What a PE family protein from Nocardia asks of an antibody binder

Target: PE family protein from Nocardia (the sequence may be one domain of it): MGIDTNASVGGESSEIRFDSVAAINAAAQLDALAQRLENDLRLEQHTLAPAPAGSDAVSVRAAQTLTAVGESFQRNMIDGVLELRKIAANLRAQSDRVVRNEETSADEFRSRNV
Starting binder, an antibody Fv (HC is the heavy-chain variable domain, LC the light; each is numbered sequentially along the chain shown): VH: QVQLQESGPGLVKPSETLSLTCSVSGAFVIFYTWIWIRQPAGKGLEWIGRFLLADNKDYNPSLRSRVTMSVDTSKNQFSLKLTSVTAADTAVYYCARAGIFDTGDDTAVYWGQGTLVTVSS VL: DIQMTQSPATLSASVGDRVSITCRASQSISRYLAWYQQKPGKAPKLLIYKASNLASGVPSRFSGSGSGSEFTLTISSLQPDDFAIYYCQQTRSTPYTFGQGTKVEIK

Here is the predicted structure of the unmutated complex.
């Protein structure tokens, strides 16, 4: 999952505009992805700590290594899902701010033109 | 299946602190926006506030000076504290999860059963 | 704060009736309006979000309409299970205030 954060800026520089509809759609897509990843994480949680294949020292050490790798993967996934949720929340907050500002300006214009 | 359950003392003396905990199953508490709502007996609903882990806490201005919300990720719980309580704080308290990911807004989609807190000397 | 006013406060109706409940906001809330149903001793249950979207598991006899500052919840054919208190809530800006409730009771 690659996001090219450095290549995107070339075309819209003369007027910086926040597109509230696009932001809400992007936030919804990020939340859908985060939800799928969370569901996967919850459903597969037990497979990240496998039981030893046998009681010998090699089998026990292998299970311990796989458990440590699984715990690191789980932490990274949790952190990733949290960042997706934060980005979506920030997009929604920005969209809400813009929409309220636009509604206030329109209401003031209407009341002056009556 | 997401389930929420409130717990707390039930009776609190005036001027003390009301502390409530919401236990969550079926979802990791750190990924969602959580809400507290209360309802005095025979009366309407009052939104207390919302919590999004790490960044955004919004409290009802009428309660803001007395309210703290927090999360315990290890127990998968989130909590409400309300300080300096009076008889006016007697109500059923509900925890809820916002539906931002289901409805696209802060509508309360999943609710706990509610717990009565009585403030009385 | 945005004030939410419901009418009527109490509505008496018979099974099979079409009933409507109105919710008015003190300022425009666009379509950020939810409806909840609450029965005695139970938590509220979401019925409608964003003015007109039916929540999961809610019967199709419930519908919502409106935008801006006036909204309506309609039950097309009232059933015995629908006698309850109904609340609107605006979700446009914090604090997310509720209406005072409308009790729907048996005539």
């Amino acid at each position: 999952m690659g996001i090219d954060t450095n290549a995107s800026v070339g075309g819209e520089s003369s007027e910086i505009r926040f597109d509230s509809v696009a932001a809400i759609n992007a936030a919804a897509q990020l939340d859908a992805l985060a939800q799928r990843l969370e569901n996967d994480l919850r459903l597969e949680q037990h497979t990240l700590a496998p039981a030893p294949a046998g009681s010998d020292a090699v089998s026990v050490r292998a299970a311990q290594t796989l458990t440590a790798v699984g715990e690191s993967f789980q932490r990274n996934m949790i952190d990733g899902v949290l960042e997706l949720r934060k980005i979506a929340a920030n997009l929604r907050a920005q969209s809400d701010r813009v929409v309220r500002n636009e509604e206030t300006s329109a209401d003031e214009f209407r009341s002056r033109n009556v | 299946q997401v389930q929420l359950q409130e717990s707390g003392p039930g009776l609190v003396k005036p001027s003390e602190t009301l502390s409530l905990t919401c236990s969550v199953s079926g979802a990791f508490v750190i990924f969602y926006t959580w809400i507290w709502i209360r309802q005095p007996a025979g009366k309407g609903l009052e939104w207390i506030g919302r919590f999004l882990l790490a960044d955004n806490k919004d409290y009802n201005p009428s309660l803001r000076s007395r309210v703290t919300m927090s999360v315990d990720t290890s127990k998968n719980q989130f909590s409400l504290k309300l300080t300096s309580v009076t008889a006016a704080d007697t109500a059923v308290y509900y925890c809820a999860r916002a539906g931002i990911f289901d409805t696209g807004d802060d509508t309360a989609v999943y609710w706990g059963q509610g717990t009565l807190v009585t403030v009385s000397s | 704060d945005i004030q939410m006013t419901q009418s009527p406060a109490t509505l008496s109706a018979s099974v099979g009736d079409r009933v409507s409940i109105t919710c008015r906001a003190s300022q425009s809330i666009s379509r950020y309006l939810a409806w909840y149903q609450q029965k005695p001793g139970k938590a509220p249950k979401l019925l409608i979000y964003k003015a007109s979207n039916l929540a999961s598991g809610v019967p199709s006899r419930f519908s919502g309409s409106g935008s801006g500052s006036e909204f309506t919840l309609t039950i097309s054919s009232l059933q015995p299970d629908d006698f309850a208190i109904y609340y609107c809530q605006q979700t446009r800006s914090t604090p997310y205030t509720f209406g005072q409730g409308t009790k729907v009771e048996i005539k």

Every structure here is predicted and every verdict on binding is derived from scores on those predictions, so nothing below has been measured.

1. The first mutant is built on the starting design, which serves as the current lead. It carries HC Phe31Leu + HC Phe101Tyr, one swap in CDR-H1 and one in CDR-H3. Does the pair strengthen the modelled interface?
Result: By the model, this mutant is more likely to bind, and it becomes the current lead. Leu31 packs against the same target residues as Phe31 did: Glu38, Ile78, Val81 and Leu82. Tyr101 likewise keeps Phe101's packing on target Asp31 and Arg85. Nearby, HC Gly26 gains a backbone hydrogen bond to target Arg42, while HC Tyr32 loses its hydrogen bond to target Arg85. A plausible inference is that Leu suits this greasy patch as well as Phe does, but the swaps came together and the credit can't be divided.

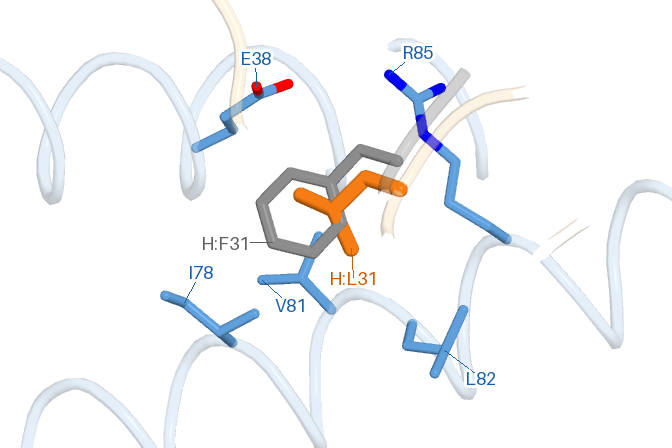
Close-up of HC Phe31Leu, with the old side chain in gray, the new one in orange and target residues Glu38, Ile78, Val81, Leu82 and Arg85 in blue. Throughout, dashed lines are the polar contacts of just the one model drawn; some don't hold up in repeat predictions, and the text doesn't count them.

2. Next comes a single swap in CDR-H1, HC Phe28Ala. How much does the interface depend on this side chain?
Result: The swap is expected to hurt badly, so the current lead stays. Phe28 packs on target Glu38, Leu41, Arg42 and Ile78, and its backbone hydrogen-bonds to Glu38. With Ala28, the prediction no longer places the binder reliably, so no new contacts can be read. The likely reason is size: Ala is too small to cover the surface that Phe covers.

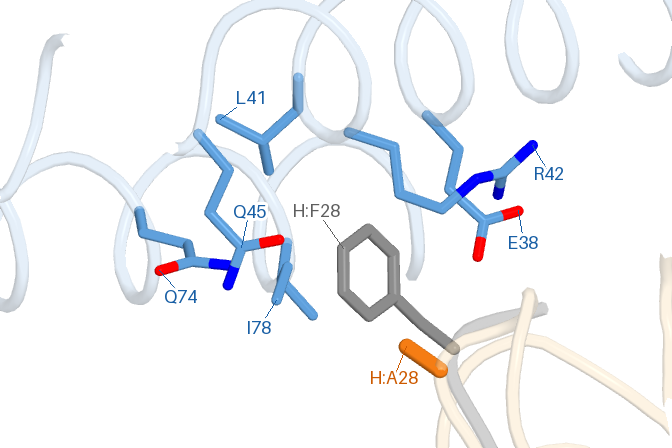
Close-up of HC Phe28Ala, with target residues Glu38, Leu41, Arg42, Gln45, Gln74 and Ile78.

3. Two neighbors in CDR-H1 now change at once: HC Leu31His + HC Tyr32His. Can histidine stand in for both?
Result: The modelled interface deteriorates sharply, and the mutant is dropped. In the lead, Leu31 packs on target Glu38, Ile78, Val81 and Leu82, while Tyr32 packs on Glu38 and hydrogen-bonds to Gln35 and Glu38. Neither histidine has a trustworthy position in the prediction. Putting a polar ring where Leu31 met greasy residues may be part of the problem, though this mutant can't show which swap does the harm.

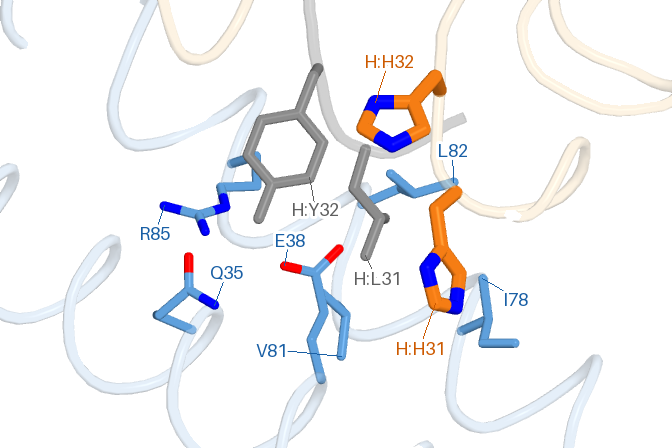
Close-up of HC Leu31His + HC Tyr32His, with target residues Gln35, Glu38, Ile78, Val81, Leu82 and Arg85.

4. HC Phe28Met + HC Tyr101Trp pairs a swap in CDR-H1 with one in CDR-H3. Does either larger change in shape matter?
Result: The calculation sees no real difference, and the current lead is kept. Met28 holds everything Phe28 held: the backbone hydrogen bond to target Glu38 and the packing on Glu38, Leu41, Arg42 and Ile78. Trp101 trades target Asp31 for Lys86 while staying on Arg85. The whole pose shifts, so that LC Arg31 gains a salt bridge with target Asp96 but HC Ile30 and HC Leu53 lose their packing on target Leu82. Met is also long and greasy, which probably explains how it keeps Phe28's contacts; the gains and losses elsewhere may roughly cancel.

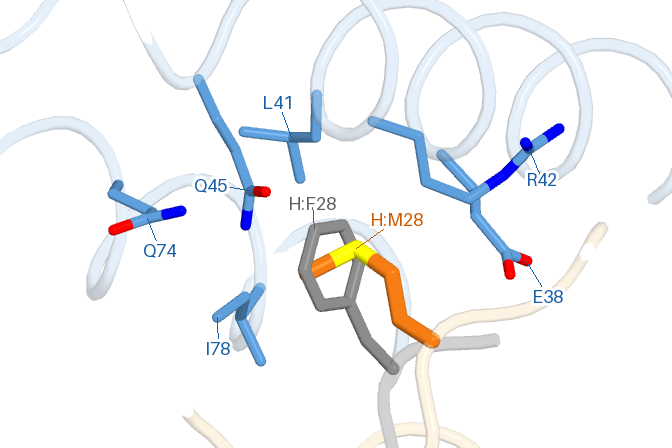
Close-up of HC Phe28Met, with target residues Glu38, Leu41, Arg42, Gln45, Gln74 and Ile78.

5. Back at position 31 in CDR-H1, HC Leu31Asp is made alone. Will an acidic side chain be accepted here?
Result: It is strongly disfavored by the calculation, and the lead does not change. Leu31 sits against target Ile78, Val81 and Leu82, with Glu38 alongside. Asp31 gets no confident placement. Because this is the only swap, the predicted loss belongs to it. A negative charge facing greasy residues, with the like-charged Glu38 close by, is a reasonable explanation.

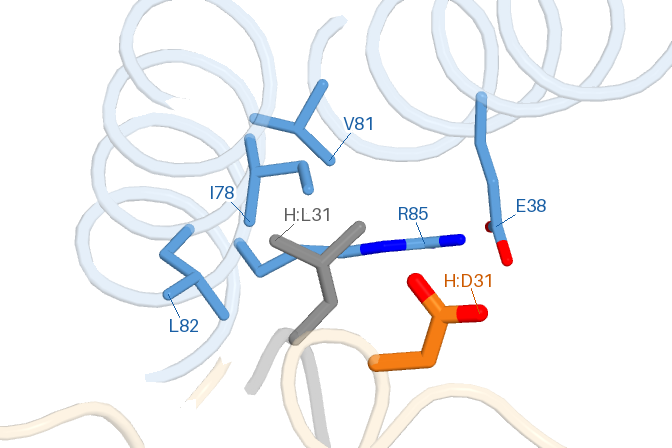
Close-up of HC Leu31Asp, with target residues Glu38, Ile78, Val81, Leu82 and Arg85.

6. In CDR-H3, HC Tyr101Gly takes away a whole aromatic side chain. What does the interface do without it?
Result: The modelled interaction gets stronger, and this mutant is the new current lead. Tyr101 packed on target Asp31 and Arg85; Gly101 only grazes Asp31 and Arg92. Meanwhile HC Tyr32 picks up both a hydrogen bond to target Arg85 and packing against it. It may be that the bulk at 101 contributed little and that its removal leaves Arg85 freer for Tyr32, but the contacts only suggest this.

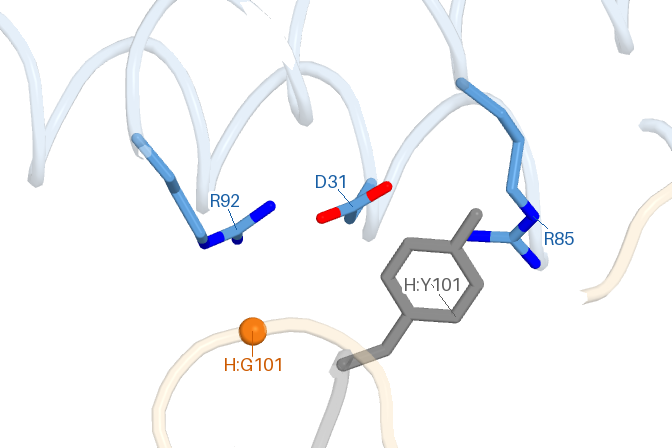
Close-up of HC Tyr101Gly, with target residues Asp31, Arg85 and Arg92.

7. HC Leu31His + HC Gly101Arg touches CDR-H1 and CDR-H3 together. Does the new lead tolerate these two polar side chains?
Result: This mutant is much less likely to bind, by the model, and the lead stands. Leu31 had been packing on target Glu38, Val81 and Leu82, and Gly101 had been making only slight contact with Asp31 and Arg92. Both new side chains lack a reliable position. Losing the greasy contact at 31 fits the result; an added positive charge near target Arg92 could also hurt. The pair does not separate the two.

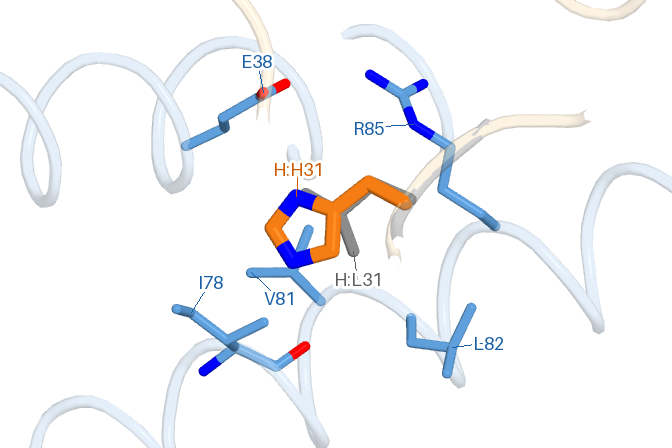
Close-up of HC Leu31His, with the mutant laid onto the earlier design's pose and target residues Glu38, Ile78, Val81, Leu82 and Arg85.

8. Attention moves to the light chain, where LC Arg92Trp changes the middle of CDR-L3. Is a large aromatic better or worse than a positive charge at this spot?
Result: The swap is expected to help, and the mutant takes over as the current lead. Arg92 packed on target Arg100 despite carrying the same charge. Trp92 still packs on Arg100, adds packing on target Glu103, and makes a backbone hydrogen bond to Arg100. LC Ser30 also comes to rest on Glu103. The simplest inference is that Trp removes a repulsion between like charges and offers a broad face in its place.

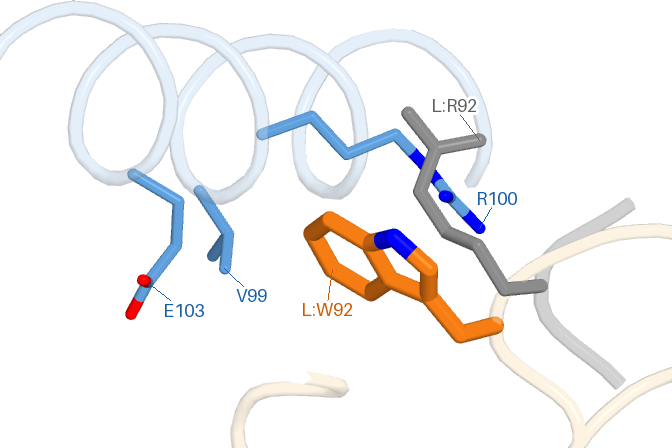
Close-up of LC Arg92Trp, with target residues Val99, Arg100 and Glu103.

9. HC Gly101Trp + LC Trp92Val alters both chains, adding bulk in CDR-H3 and trimming it in CDR-L3. Where does that leave the complex?
Result: The modelled interface becomes far weaker, so the lead is retained. Trp101 does pack on target Asp31, Arg85 and Ala89, where Gly101 made little contact. Val92, however, gives up Trp92's contacts with target Arg100 and Glu103 and merely brushes Phe109. The pose shifts, and HC Ile30, HC Leu53 and HC Ile100 lose packing on Leu82, Arg85 and Asp31 respectively. Val's small side chain may be unable to replace Trp's reach, but Trp101 could share the blame.

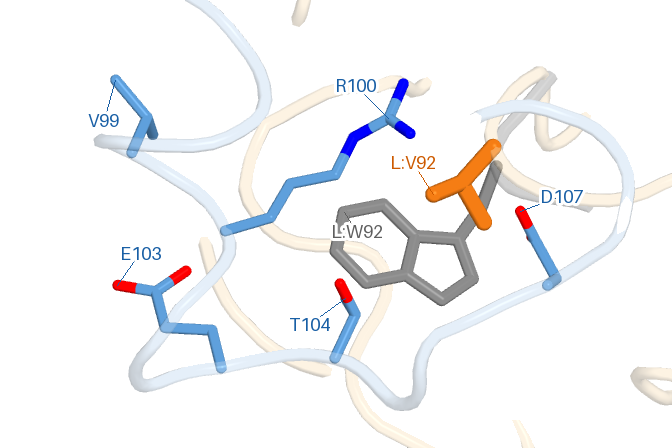
Close-up of LC Trp92Val, with target residues Val99, Arg100, Glu103, Thr104 and Asp107.

10. HC Asp102Pro + LC Ser30Gly places one swap in CDR-H3 and one in CDR-L1. Do these residues carry much weight?
Result: Neither favored nor disfavored, this mutant leaves the lead in place. Asp102 made only faint contact with target Arg92, and Pro102 has no steady contact at all. Ser30 packed on target Glu103, which Gly30 just grazes. The little that is lost was modest to begin with, which probably explains the flat outcome.

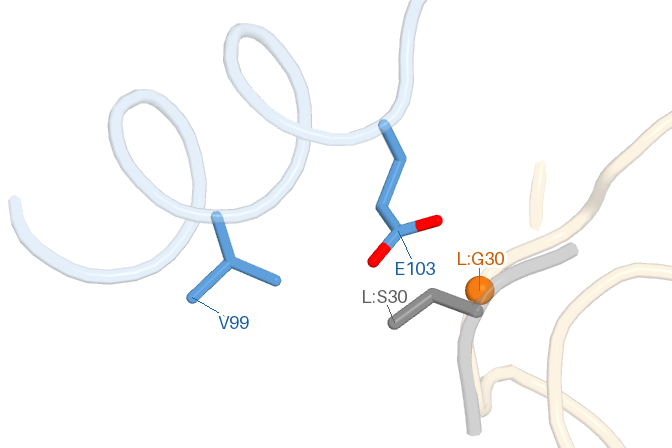
Close-up of LC Ser30Gly, with target residues Val99 and Glu103.

11. HC Ile100Thr, a lone swap in CDR-H3, replaces a greasy side chain with a smaller polar one. Does the interface notice?
Result: By the model, binding is about as likely as before, and the lead is unchanged. Ile100 packed on target Asp31; Thr100 touches Asp31 and Arg85 only lightly. In exchange, HC Tyr32 gains a hydrogen bond to target Gln35, and the backbone of HC Gly101 gains one to Asp31. These additions may offset the lost packing.

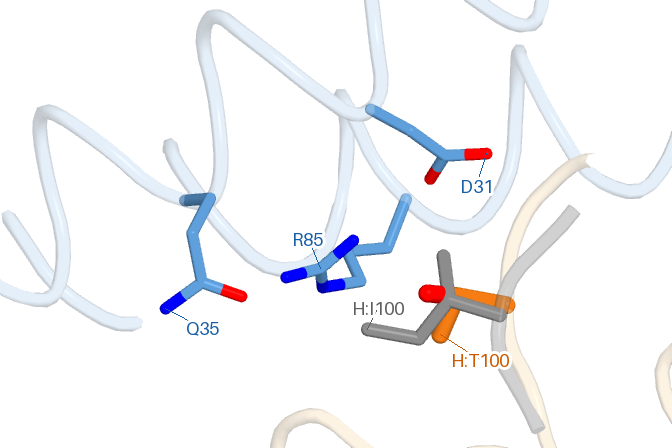
Close-up of HC Ile100Thr, with target residues Asp31, Gln35 and Arg85.

12. HC Ala54Asn + LC Arg31Ser combines a swap in CDR-H2 with one in CDR-L1. Is there anything to gain from them?
Result: The modelled interaction holds level, and the lead carries on. Ala54 brushed target Leu82, whereas Asn54 brushes Lys86. LC residue 31 has no steady target contact as either Arg or Ser. HC Leu31 loses its packing on target Ile78, with no visible cost overall. Swaps at positions that hardly meet the target would be expected to change little.

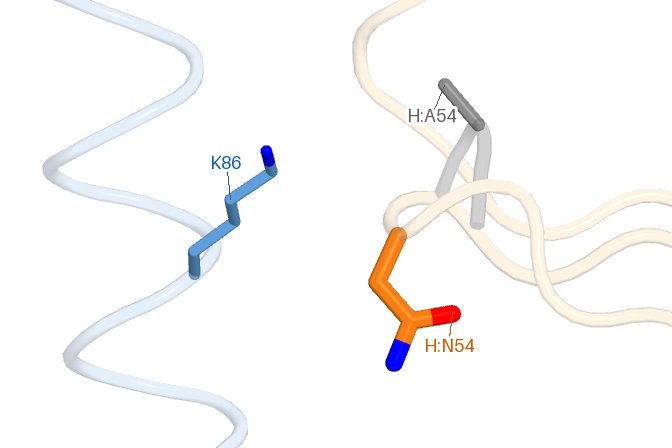
Close-up of HC Ala54Asn, with the old binder laid onto the new pose and target residue Lys86.

13. HC Ala54Asn returns with a different partner in CDR-H3: HC Ala54Asn + HC Asp105Glu. Does the new company change the verdict?
Result: The calculation finds the mutant equal to the lead, which remains. Asn54 again moves from light contact with target Leu82 to light contact with Lys86. Glu105, like Asp105, only skims target Ala89. Charge is preserved at 105 and contact is slight at both positions, so a flat result is unsurprising.

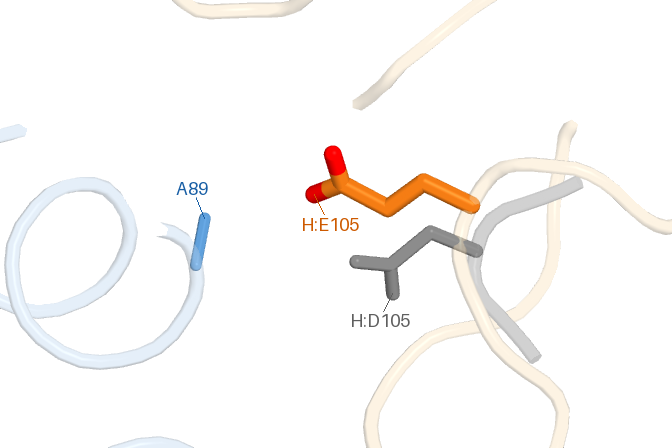
Close-up of HC Asp105Glu, with target residue Ala89.

14. HC Ile100Thr + HC Gly101Glu changes two adjacent residues in CDR-H3. Can this loop take a polar pair?
Result: The prediction barely moves, and the lead keeps its place. Thr100 swaps Ile100's packing on target Asp31 for light touches on Asp31, Arg85 and Arg92. Glu101 gains hydrogen bonds to Asp31 and Arg92, but through its backbone, so they say little about its acidic side chain. HC Tyr32 again gains a hydrogen bond to target Gln35. As with Thr100 alone, gains and losses seem to balance.

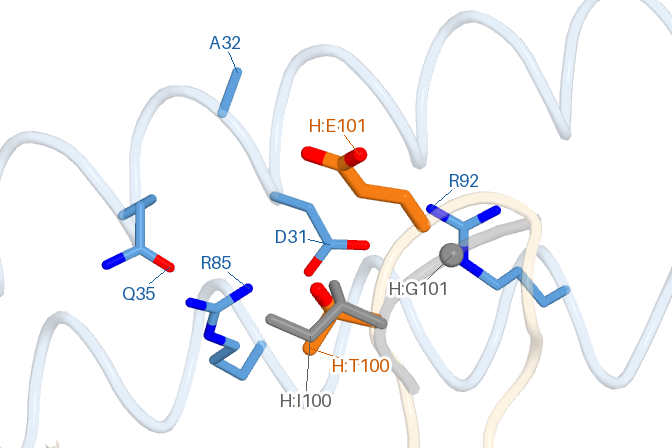
Close-up of HC Ile100Thr + HC Gly101Glu, with target residues Asp31, Ala32, Gln35, Arg85 and Arg92.

15. HC Ile30Met + LC Ser28Asn makes one swap in CDR-H1 and one in CDR-L1. Do these close substitutes improve on the originals?
Result: No change worth the name appears in the modelled interface, and the lead stays. Met30 packs on target Ile78 where Ile30 packed on Leu82, exchanging one greasy contact for another. Asn28 keeps Ser28's hydrogen bond to target Glu103 and adds one to Asp107. Each swap preserves the general character of its side chain, which fits the level outcome.

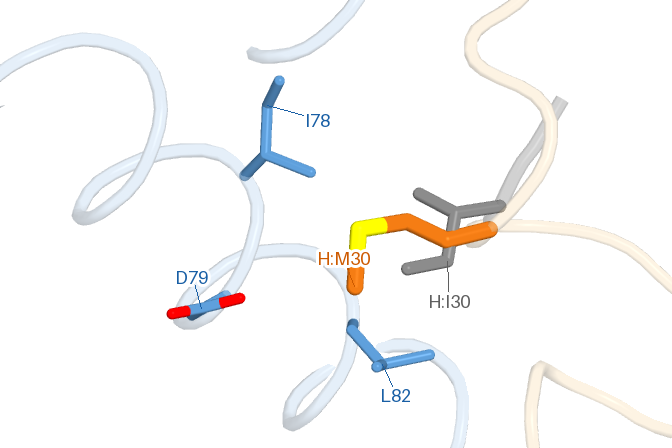
Close-up of HC Ile30Met, with target residues Ile78, Asp79 and Leu82.

16. HC Asp105Glu now stands alone in CDR-H3. What is one extra carbon worth?
Result: The swap is predicted to be neutral, and the lead is not replaced. Asp105 barely met target Ala89, while Glu105 forms a salt bridge with target Arg92. The backbone of LC Thr91 also gains a hydrogen bond to target Arg100. The longer acid can plausibly reach Arg92, yet the same swap made no such bridge in mutant 13, and the contacts don't explain why the new one brings no predicted gain.

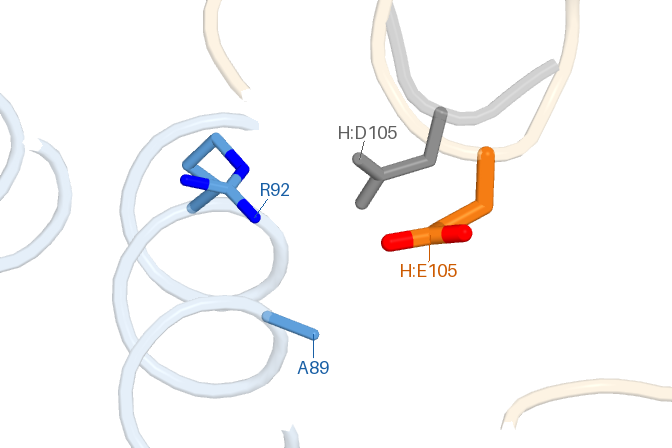
Close-up of HC Asp105Glu, with target residues Ala89 and Arg92.

The overall best is therefore the mutant from trial 8. Relative to the start it carries HC Phe31Leu + HC Phe101Gly + LC Arg92Trp, and by the model it is far more likely to bind than the starting design, with moderate confidence in its predicted interface.

Final binder, HC and LC: VH: QVQLQESGPGLVKPSETLSLTCSVSGAFVILYTWIWIRQPAGKGLEWIGRFLLADNKDYNPSLRSRVTMSVDTSKNQFSLKLTSVTAADTAVYYCARAGIGDTGDDTAVYWGQGTLVTVSS VL: DIQMTQSPATLSASVGDRVSITCRASQSISRYLAWYQQKPGKAPKLLIYKASNLASGVPSRFSGSGSGSEFTLTISSLQPDDFAIYYCQQTWSTPYTFGQGTKVEIK

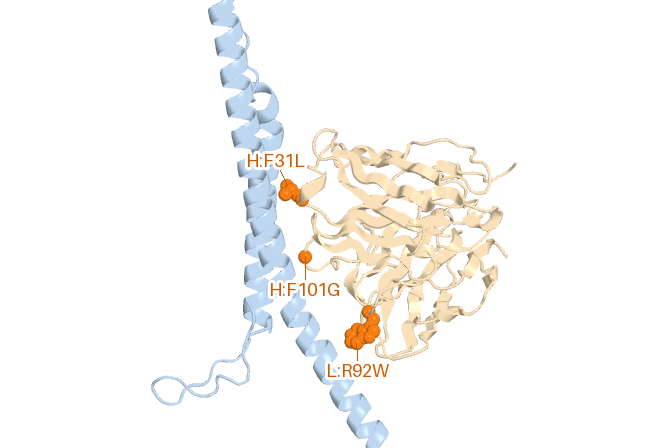
The whole final complex, with the target in pale blue, the binder in pale orange and the side chains that differ from the start as orange spheres.

What this target wants from a binder

The predictions favor a greasy CDR-H1 set against the target's helices. HC position 28 needs a large hydrophobic side chain to cover Glu38, Leu41, Arg42 and Ile78: Phe serves, Met appears to serve in a paired test, and Ala alone is predicted to fail. HC position 31 wants a hydrophobic residue against Ile78, Val81 and Leu82. Leu is in the best design, Asp alone is strongly disfavored, and His fares badly in both pairs that contain it. HC Tyr32 hydrogen-bonds to Glu38 and Arg85 and looks worth keeping, though it was never changed by itself.

In CDR-H3, HC position 101 does better with Gly than with Tyr. Glu is tolerated there beside Thr100, while Trp and Arg appear only in pairs, so their own effects remain uncertain. On the light chain, Trp at position 92 is favored over Arg, facing target Arg100 and Glu103. Val fares poorly there, but only alongside Trp101.

Other positions look forgiving. Thr at HC 100 and Glu at HC 105 are neutral alone, and the swaps tried at HC 30, 54 and 102 and at LC 28, 30 and 31 are neutral in pairs. What the predictions advise against is shrinking HC Phe28 to Ala, placing a charge at HC 31, and setting a positive charge at LC 92 against target Arg100.